A nanobody against YehT, one side chain at a time

The surface our binder covers is a largely nonpolar patch, built from short stretches of helix and strand and bordered by loops that carry a few charges. It belongs to YehT, a two-component response regulator from Enterobacteriaceae. Every structure here is computed, and every gain or loss of binding is a prediction rather than a measurement.

The target sequence: MRQERSKQDVSLLPENQQALKFIPCTGHSRIYLLQMKDVAFVSSRMSGVYVTSHEGKEGFTELTLRTLESRTPLLRCHRQYLVNLAHLQEIRLEDNGQAELILRNGLTVPVSRRYLKSLKEAIGL

The starting nanobody: EVQLVESGGGLVQAGGSLRLSCVASGIILGNNYLAWYRQPPGNERDWVATIFVKLTKYADSVKGRFTVSRDNAKNTLYLQMNSLEPEDTATYYCWDAKYDIWGQGTLVTVSS

This is the structural model for those sequences.
Amino acid sequence: MRQERSKQDVSLLPENQQALKFIPCTGHSRIYLLQMKDVAFVSSRMSGVYVTSHEGKEGFTELTLRTLESRTPLLRCHRQYLVNLAHLQEIRLEDNGQAELILRNGLTVPVSRRYLKSLKEAIGL
Amino acid sequence: EVQLVESGGGLVQAGGSLRLSCVASGIILGNNYLAWYRQPPGNERDWVATIFVKLTKYADSVKGRFTVSRDNAKNTLYLQMNSLEPEDTATYYCWDAKYDIWGQGTLVTVSS
């Protein structure tokens, strides 16, 4: 059994340093729990922090990028983005020293110059 | 017959060490995104550590005590667990994200 019951997920909103099993998300008229393996990326916007699934579904989360970065396998790749490298298909390098991560389902995530050097070193580029 | 097989679990006293192995057959681990998860008794599966090429990342609860590594010549993923605590008691699973396959798990019991 790889999936857990969704009702346990609401009680796991973090107050400590333990790893998060899922990300609580708010959609229209509901709260749902997105399992870590299904997360494609997280983005920070003026209106808040949003989690995008590998299927392209987007939900709002009360968690911050900092909390998610410290408590999940997600990797900071941009000031405003965390990415799940489990879904990585391709890295497209740009002339300006930035890059895009192309995920297996076609979603794209920016990598800013600040983060690209360390990312390339970590994956042996 | 694609499979991942974990081994190296057992009973150990608090403060002890264990090294877990995850041997792949039917696939090549290579530079795949690989992870260790654990499922404590009566609880859900928790992320422990990730390795992707040279990138490693650890859950805060194991950081500094556990080390994930890979030996491509042996097609094996490892988890070195030091300074074990009773809270580390769980069944440990390896995962290959590319193929979305899991091992059957190896039980680690840490006694106080």
């Amino acid at each position: 059994m790889r999936q857990e019951r969704s009702k346990q997920d609401v009680s796991l909103l973090p107050e400590n340093q333990q790893a998060l099993k899922f990300i609580p998300c708010t959609g229209h008229s509901r709260i749902y729990l997105l399992q870590m393996k299904d997360v494609a990326f997280v983005s920070s916007r003026m209106s808040g922090v949003y989690v995008t699934s590998h299927e392209g579904k987007e939900g709002f989360t009360e968690l911050t990028l900092r909390t998610l970065e410290s408590r999940t396998p997600l990797l900071r790749c941009h000031r405003q983005y965390l990415v799940n490298l489990a879904h990585l298909q391709e890295i497209r390098l740009e002339d300006n020293g930035q890059a895009e991560l192309i995920l297996r389902n076609g979603l794209t995530v920016p990598v800013s110059r600040r983060y690209l050097k360390s990312l390339k070193e970590a994956i042996g580029l | 017959e694609v499979q991942l097989v974990e081994s190296g679990g057992g009973l150990v006293q608090a403060g002890g060490s264990l090294r877990l192995s995850c041997v792949a057959s039917g696939i090549i681990l290579g530079n795949n995104y690989l992870a260790w998860y654990r499922q404590p008794p009566g609880n859900e599966r928790d992320w422990v550590a990730t390795i992707f090429v040279k990138l490693t990342k650890y859950a805060d609860s194991v950081k500094g005590r556990f080390t994930v590594s890979r030996d491509n010549a042996k097609n094996t993923l490892y988890l070195q667990m030091n300074s074990l605590e009773p809270e580390d008691t769980a069944t440990y699973y390896c995962w290959d994200a590319k193929y979305d396959i899991w091992g059957q798990g190896t039980l680690v019991t840490v006694s106080s």

Residues are numbered sequentially along each chain, not by an antibody scheme. At the outset, the binder's CDR2 lies against target L75, L85, L88, A122 and I123 and reaches the loop around P73. CDR1 and CDR3 meet at target A86, while framework residues touch target A19, K21, T72 and P73. Each variant carries one replacement and is compared with the parent sequence, meaning the best design up to that point.

1. We begin in CDR2 with F to S at position 52, which is predicted to weaken binding sharply. The parent's phenyl ring rests on target L85, L88 and I123, whereas the variant cannot be placed reliably on the target. Serine is small and polar, so it probably leaves those hydrophobic side chains uncovered. We keep F52.

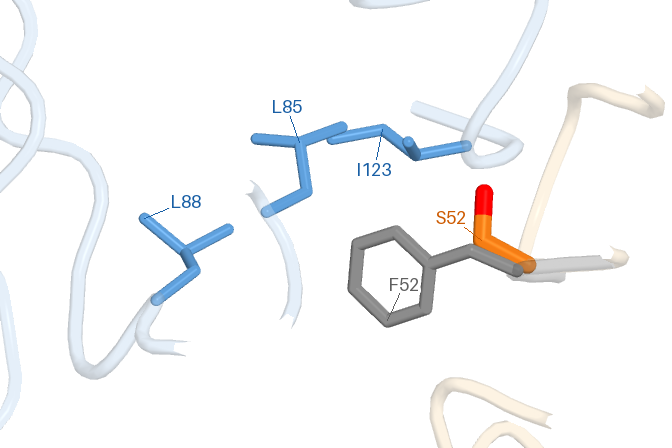
F to S at position 52, laid onto the parent's pose by target L85, L88 and I123, with the old side chain gray, the new one orange and target residues blue. Dashes in these pictures mark polar contacts in a single prediction; a bond that most other predictions lack is treated as absent in the text.

2. L to Y at position 55, also in CDR2, gives weaker predicted binding. Leucine sits against target L75 and A122 and makes a backbone-to-backbone hydrogen bond with A122. Tyrosine keeps all this and also reaches target L85, so the contacts alone do not explain the loss. Perhaps this nonpolar spot accommodates a rigid ring and its hydroxyl less comfortably. L55 stays.

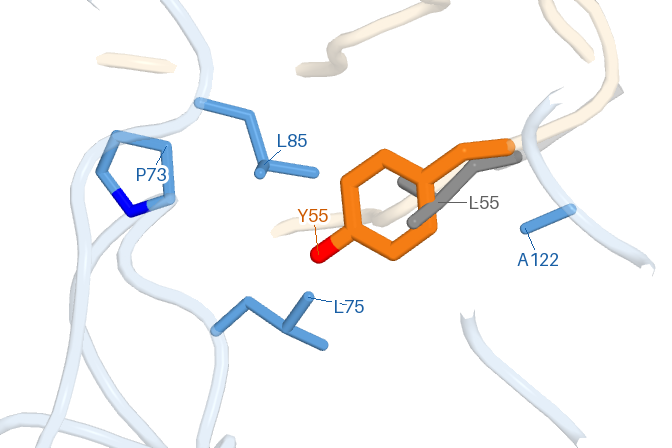
L to Y at position 55, with target P73, L75, L85 and A122.

3. In CDR1, Y to W at position 33 brings a large predicted loss of binding. Tyrosine lies on target L85 and A86; with tryptophan, no dependable arrangement of the complex emerges. Both are aromatic, but the indole is broader and lacks the hydroxyl, and it may not fit the same space. The parent sequence stands.

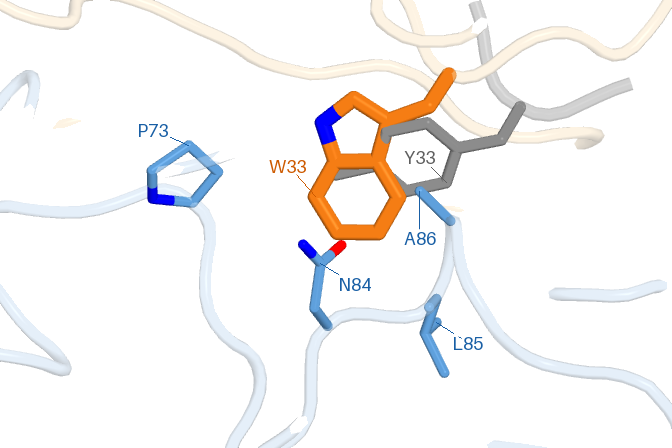
Y to W at position 33, with target P73, N84, L85 and A86.

4. Back in CDR2, K to H at position 54 is predicted to weaken binding. Like lysine, histidine touches target A122 and bonds to it backbone to backbone. What changes lies elsewhere: binder D46 no longer nestles against target K21, and binder W95 leaves target A86. A shorter, mostly neutral ring may shift how the nanobody sits, though that is an inference. We retain lysine.

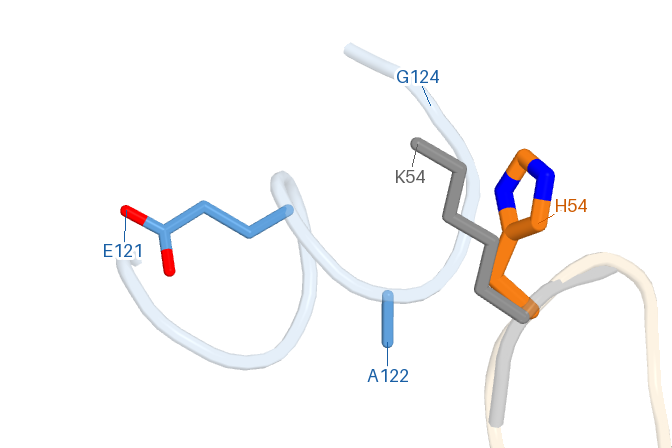
K to H at position 54, with target E121, A122 and G124.

5. With K to R at position 54, predicted binding is essentially unchanged. Arginine preserves both the contact with target A122 and the backbone hydrogen bond. Taken with histidine, this suggests that the site suits a long, flexible, positive side chain, although no salt bridge appears here. With nothing gained, K54 remains.

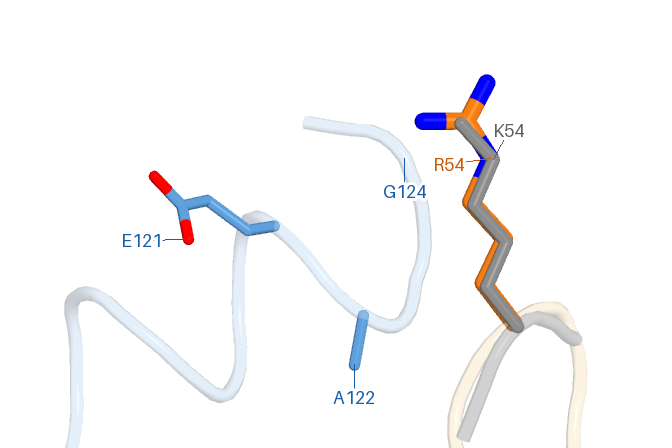
K to R at position 54, with target E121, A122 and G124.

6. Moving to CDR3, K to S at position 98 is predicted to weaken binding greatly. The lysine only grazes target R104, itself positive, yet the serine variant has no trustworthy docked position. So slight a contact cannot account for this. Lysine might support the shape of the loop, and it stays in place.

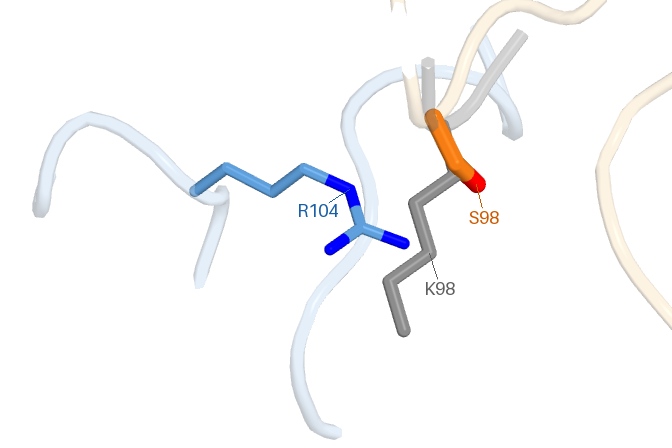
K to S at position 98, with target R104.

7. V to G at position 53, in CDR2, is predicted to strengthen binding. Valine leans on target I123, while glycine merely brushes A122, and binder D46 also loses its close packing against target K21. The gain is therefore not explained by added contact. Glycine allows backbone angles that a branched valine resists, which may let the loop settle more easily. This variant becomes the parent sequence.

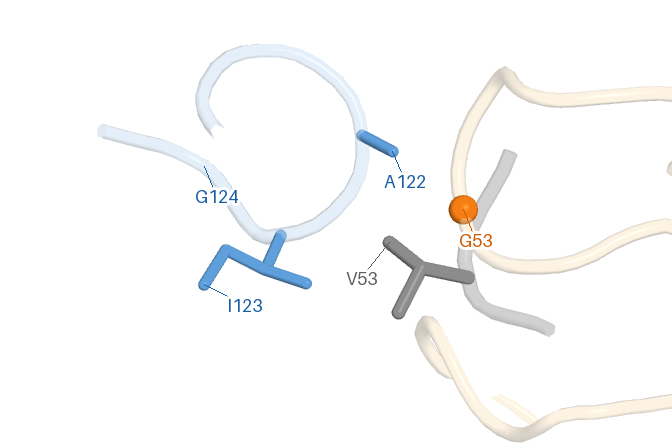
V to G at position 53, with target A122, I123 and G124.

8. Next door, F to W at position 52 also strengthens predicted binding. Tryptophan keeps phenylalanine's contacts with target L85, L88 and I123 and extends to L119 and A122. Binder N31 now meets target I123 as well. The larger ring probably fills this hydrophobic hollow more completely. The parent sequence now carries both G53 and W52.

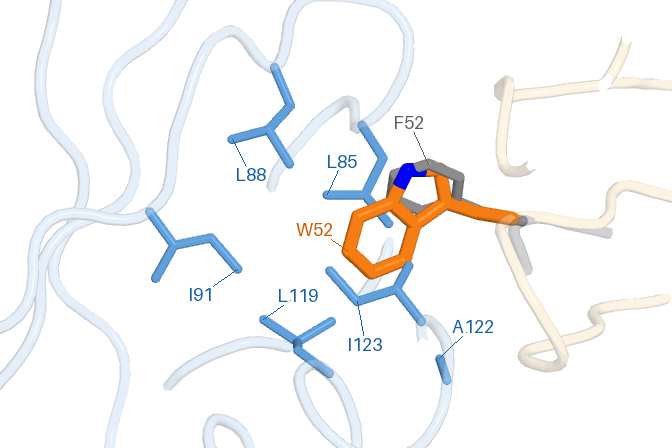
F to W at position 52, with target L85, L88, I91, L119, A122 and I123.

9. For W to V at position 52, the prediction is much weaker binding. The indole spans from target L85 and L88 across to L119, A122 and I123, and with valine the complex becomes uncertain. Valine is hydrophobic too, so reach and a broad flat face seem to matter as well. W52 is kept.

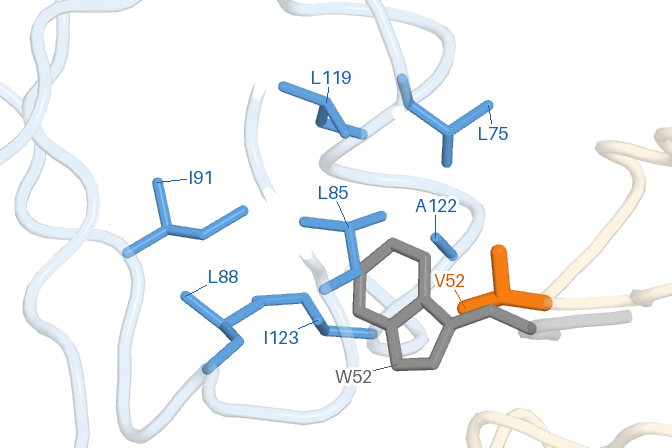
W to V at position 52, with target L75, L85, L88, I91, L119, A122 and I123.

10. Further along CDR2, K to I at position 57 is predicted to weaken binding severely. Lysine lies against target P73 and hydrogen bonds to the backbone of E69, T72 and L74. Backbone carbonyls at the end of a helix are natural partners for its charged amino group. Isoleucine has no such donor, a likely reason why the variant finds no clear seat. We hold on to K57.

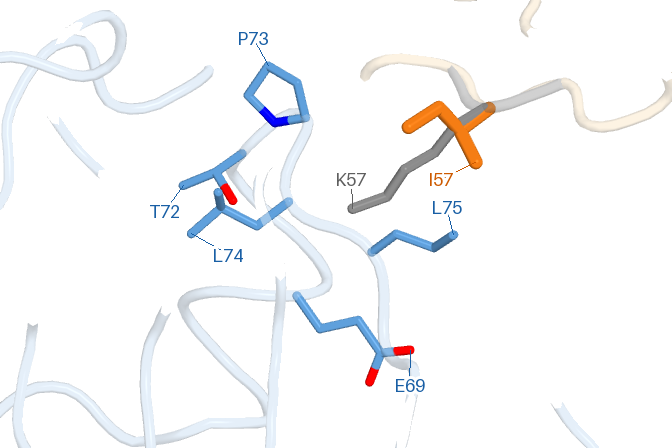
K to I at position 57, laid onto the parent's pose by target E69, T72, P73, L74 and L75.

11. We return to Y to W at position 33, now alongside W52 and G53, and predicted binding again falls steeply. Tyrosine still covers target L85 and A86, and tryptophan again leaves the binder's placement unresolved. The changes in CDR2 have apparently not made this site more accepting of an indole. Y33 stays.

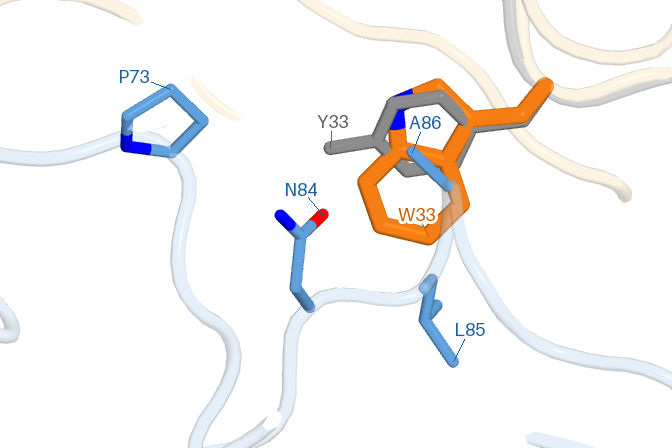
Y to W at position 33, laid onto the parent's pose by target P73, N84, L85 and A86.

12. In CDR3, A to L at position 97 is predicted to weaken binding considerably. The alanine touches target A86, a pairing of small side chains that lets the backbones approach closely. The leucine variant yields no convincing complex, plausibly because its extra bulk holds the surfaces apart. Alanine is retained.

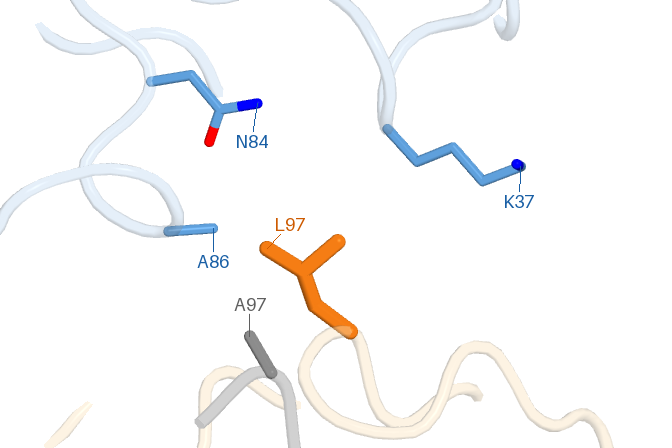
A to L at position 97, with target K37, N84 and A86.

13. Much weaker binding is predicted for Y to N at position 33. In place of a ring lying on target L85 and A86 we have a short polar amide, and the binding geometry is no longer well defined. Asparagine can form hydrogen bonds, but probably cannot cover that nonpolar surface. The parent sequence is unchanged.

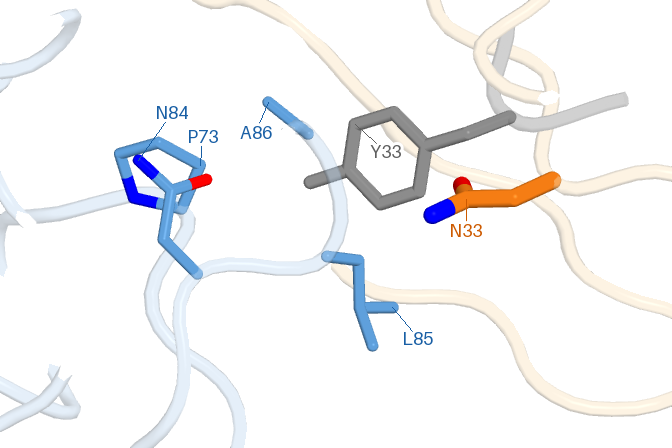
Y to N at position 33, with target P73, N84, L85 and A86.

14. N to I at position 31, in CDR1, leaves predicted binding about where it was. Either side chain touches target I123. Isoleucine might seem the better partner for a hydrophobic residue, but this contact may be too peripheral for polarity to count. We continue with N31.

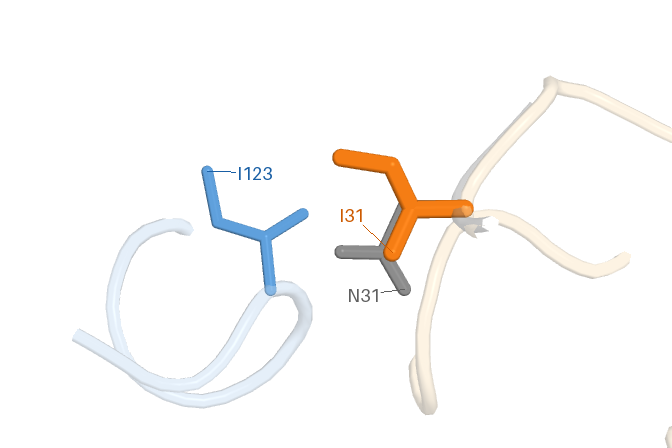
N to I at position 31, with target I123.

15. K to A at position 57 causes a large drop in predicted binding. A methyl group cannot supply lysine's hydrogen bonds to target E69, T72 and L74, and the variant's position on the target is in doubt. Since small and bulky nonpolar residues fare alike, the missing amino group is the likely common cause. K57 remains.

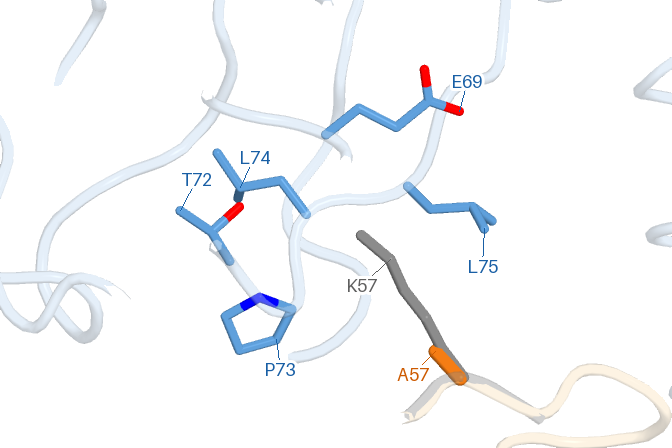
K to A at position 57, laid onto the parent's pose by target E69, T72, P73, L74 and L75.

16. Y to M at position 33 is predicted to weaken binding markedly. Methionine is nonpolar and could in principle cover target L85 and A86 as tyrosine does, yet no reliable complex forms in the model. Together with tryptophan and asparagine, this points to a need for tyrosine's particular shape, perhaps including its hydroxyl. We keep it.

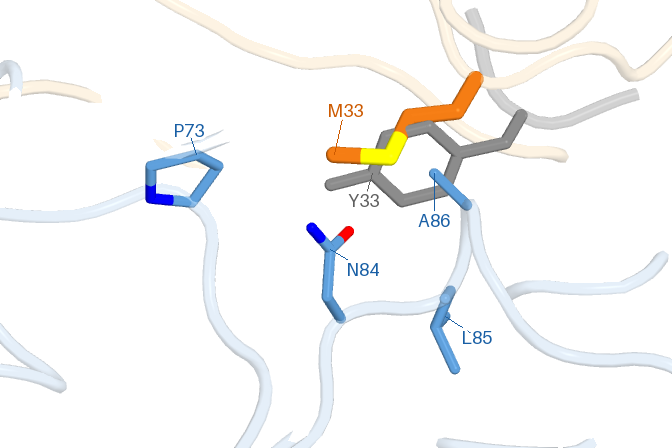
Y to M at position 33, with target P73, N84, L85 and A86.

17. With W to N at position 52, predicted binding is far weaker. The ring that joins target L85 and L88 to L119, A122 and I123 gives way to a small amide, and the docking becomes ambiguous. As with serine and valine, the hollow is probably left unfilled. Tryptophan stays.

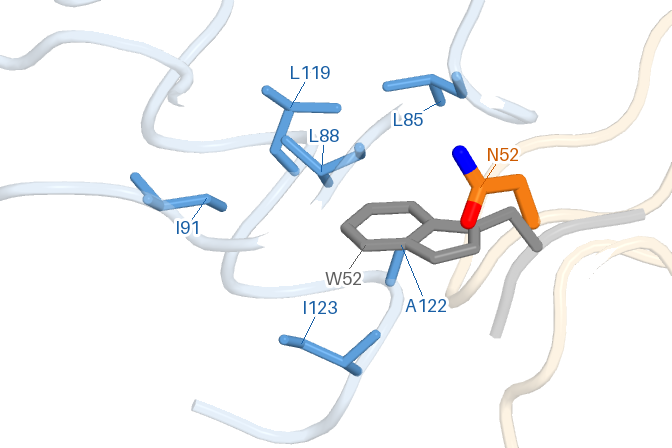
W to N at position 52, laid onto the parent's pose by target L85, L88, I91, L119, A122 and I123.

18. L to K at position 55 is predicted to weaken binding heavily. Leucine rests on target L75 and A122, while the lysine variant lacks a credible bound arrangement. Burying a charge among these nonpolar residues would be costly. With the milder loss for tyrosine, this suggests a preference for a compact aliphatic side chain, and L55 is kept.

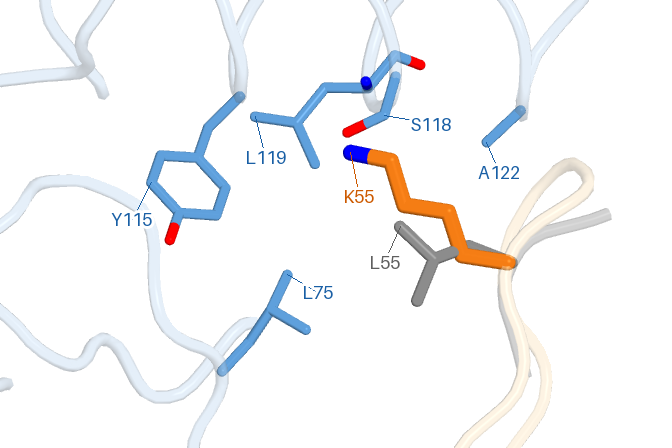
L to K at position 55, laid onto the parent's pose by target L75, Y115, S118, L119 and A122.

The best design overall is variant 8, which combines V to G at position 53 with F to W at position 52. It is predicted to bind much more strongly than the starting nanobody, and its interface is modelled with confidence.

Its sequence: EVQLVESGGGLVQAGGSLRLSCVASGIILGNNYLAWYRQPPGNERDWVATIWGKLTKYADSVKGRFTVSRDNAKNTLYLQMNSLEPEDTATYYCWDAKYDIWGQGTLVTVSS

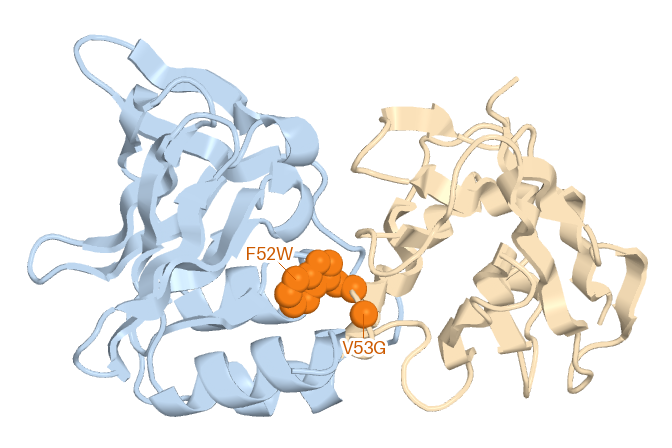
The whole final complex, with the target pale blue, the binder pale orange and the side chains that differ from the start as orange spheres.

So what does this target want from a binder? The predictions favor a large aromatic residue at binder position 52, best of all tryptophan, over the hollow formed by target L85, L88, L119, A122 and I123, with glycine beside it at 53. They favor tyrosine at binder position 33 on target L85 and A86, leucine at 55 against target L75 and A122, and lysine at 57 to bond with the target backbone at E69, T72 and L74. In the binder's CDR3, they favor a small alanine at 97 and, for reasons the contacts leave open, lysine at 98. Binder position 54 takes lysine or arginine, and 31 takes asparagine or isoleucine. The framework contacts, including the salt bridge from binder D46 to target K21, are present in the final model but are never tested directly.

On the binder, the predictions argue against small side chains at 52, tryptophan, asparagine or methionine at 33, histidine at 54, a charge or a ring at 55, nonpolar residues at 57, extra bulk at 97 and serine at 98.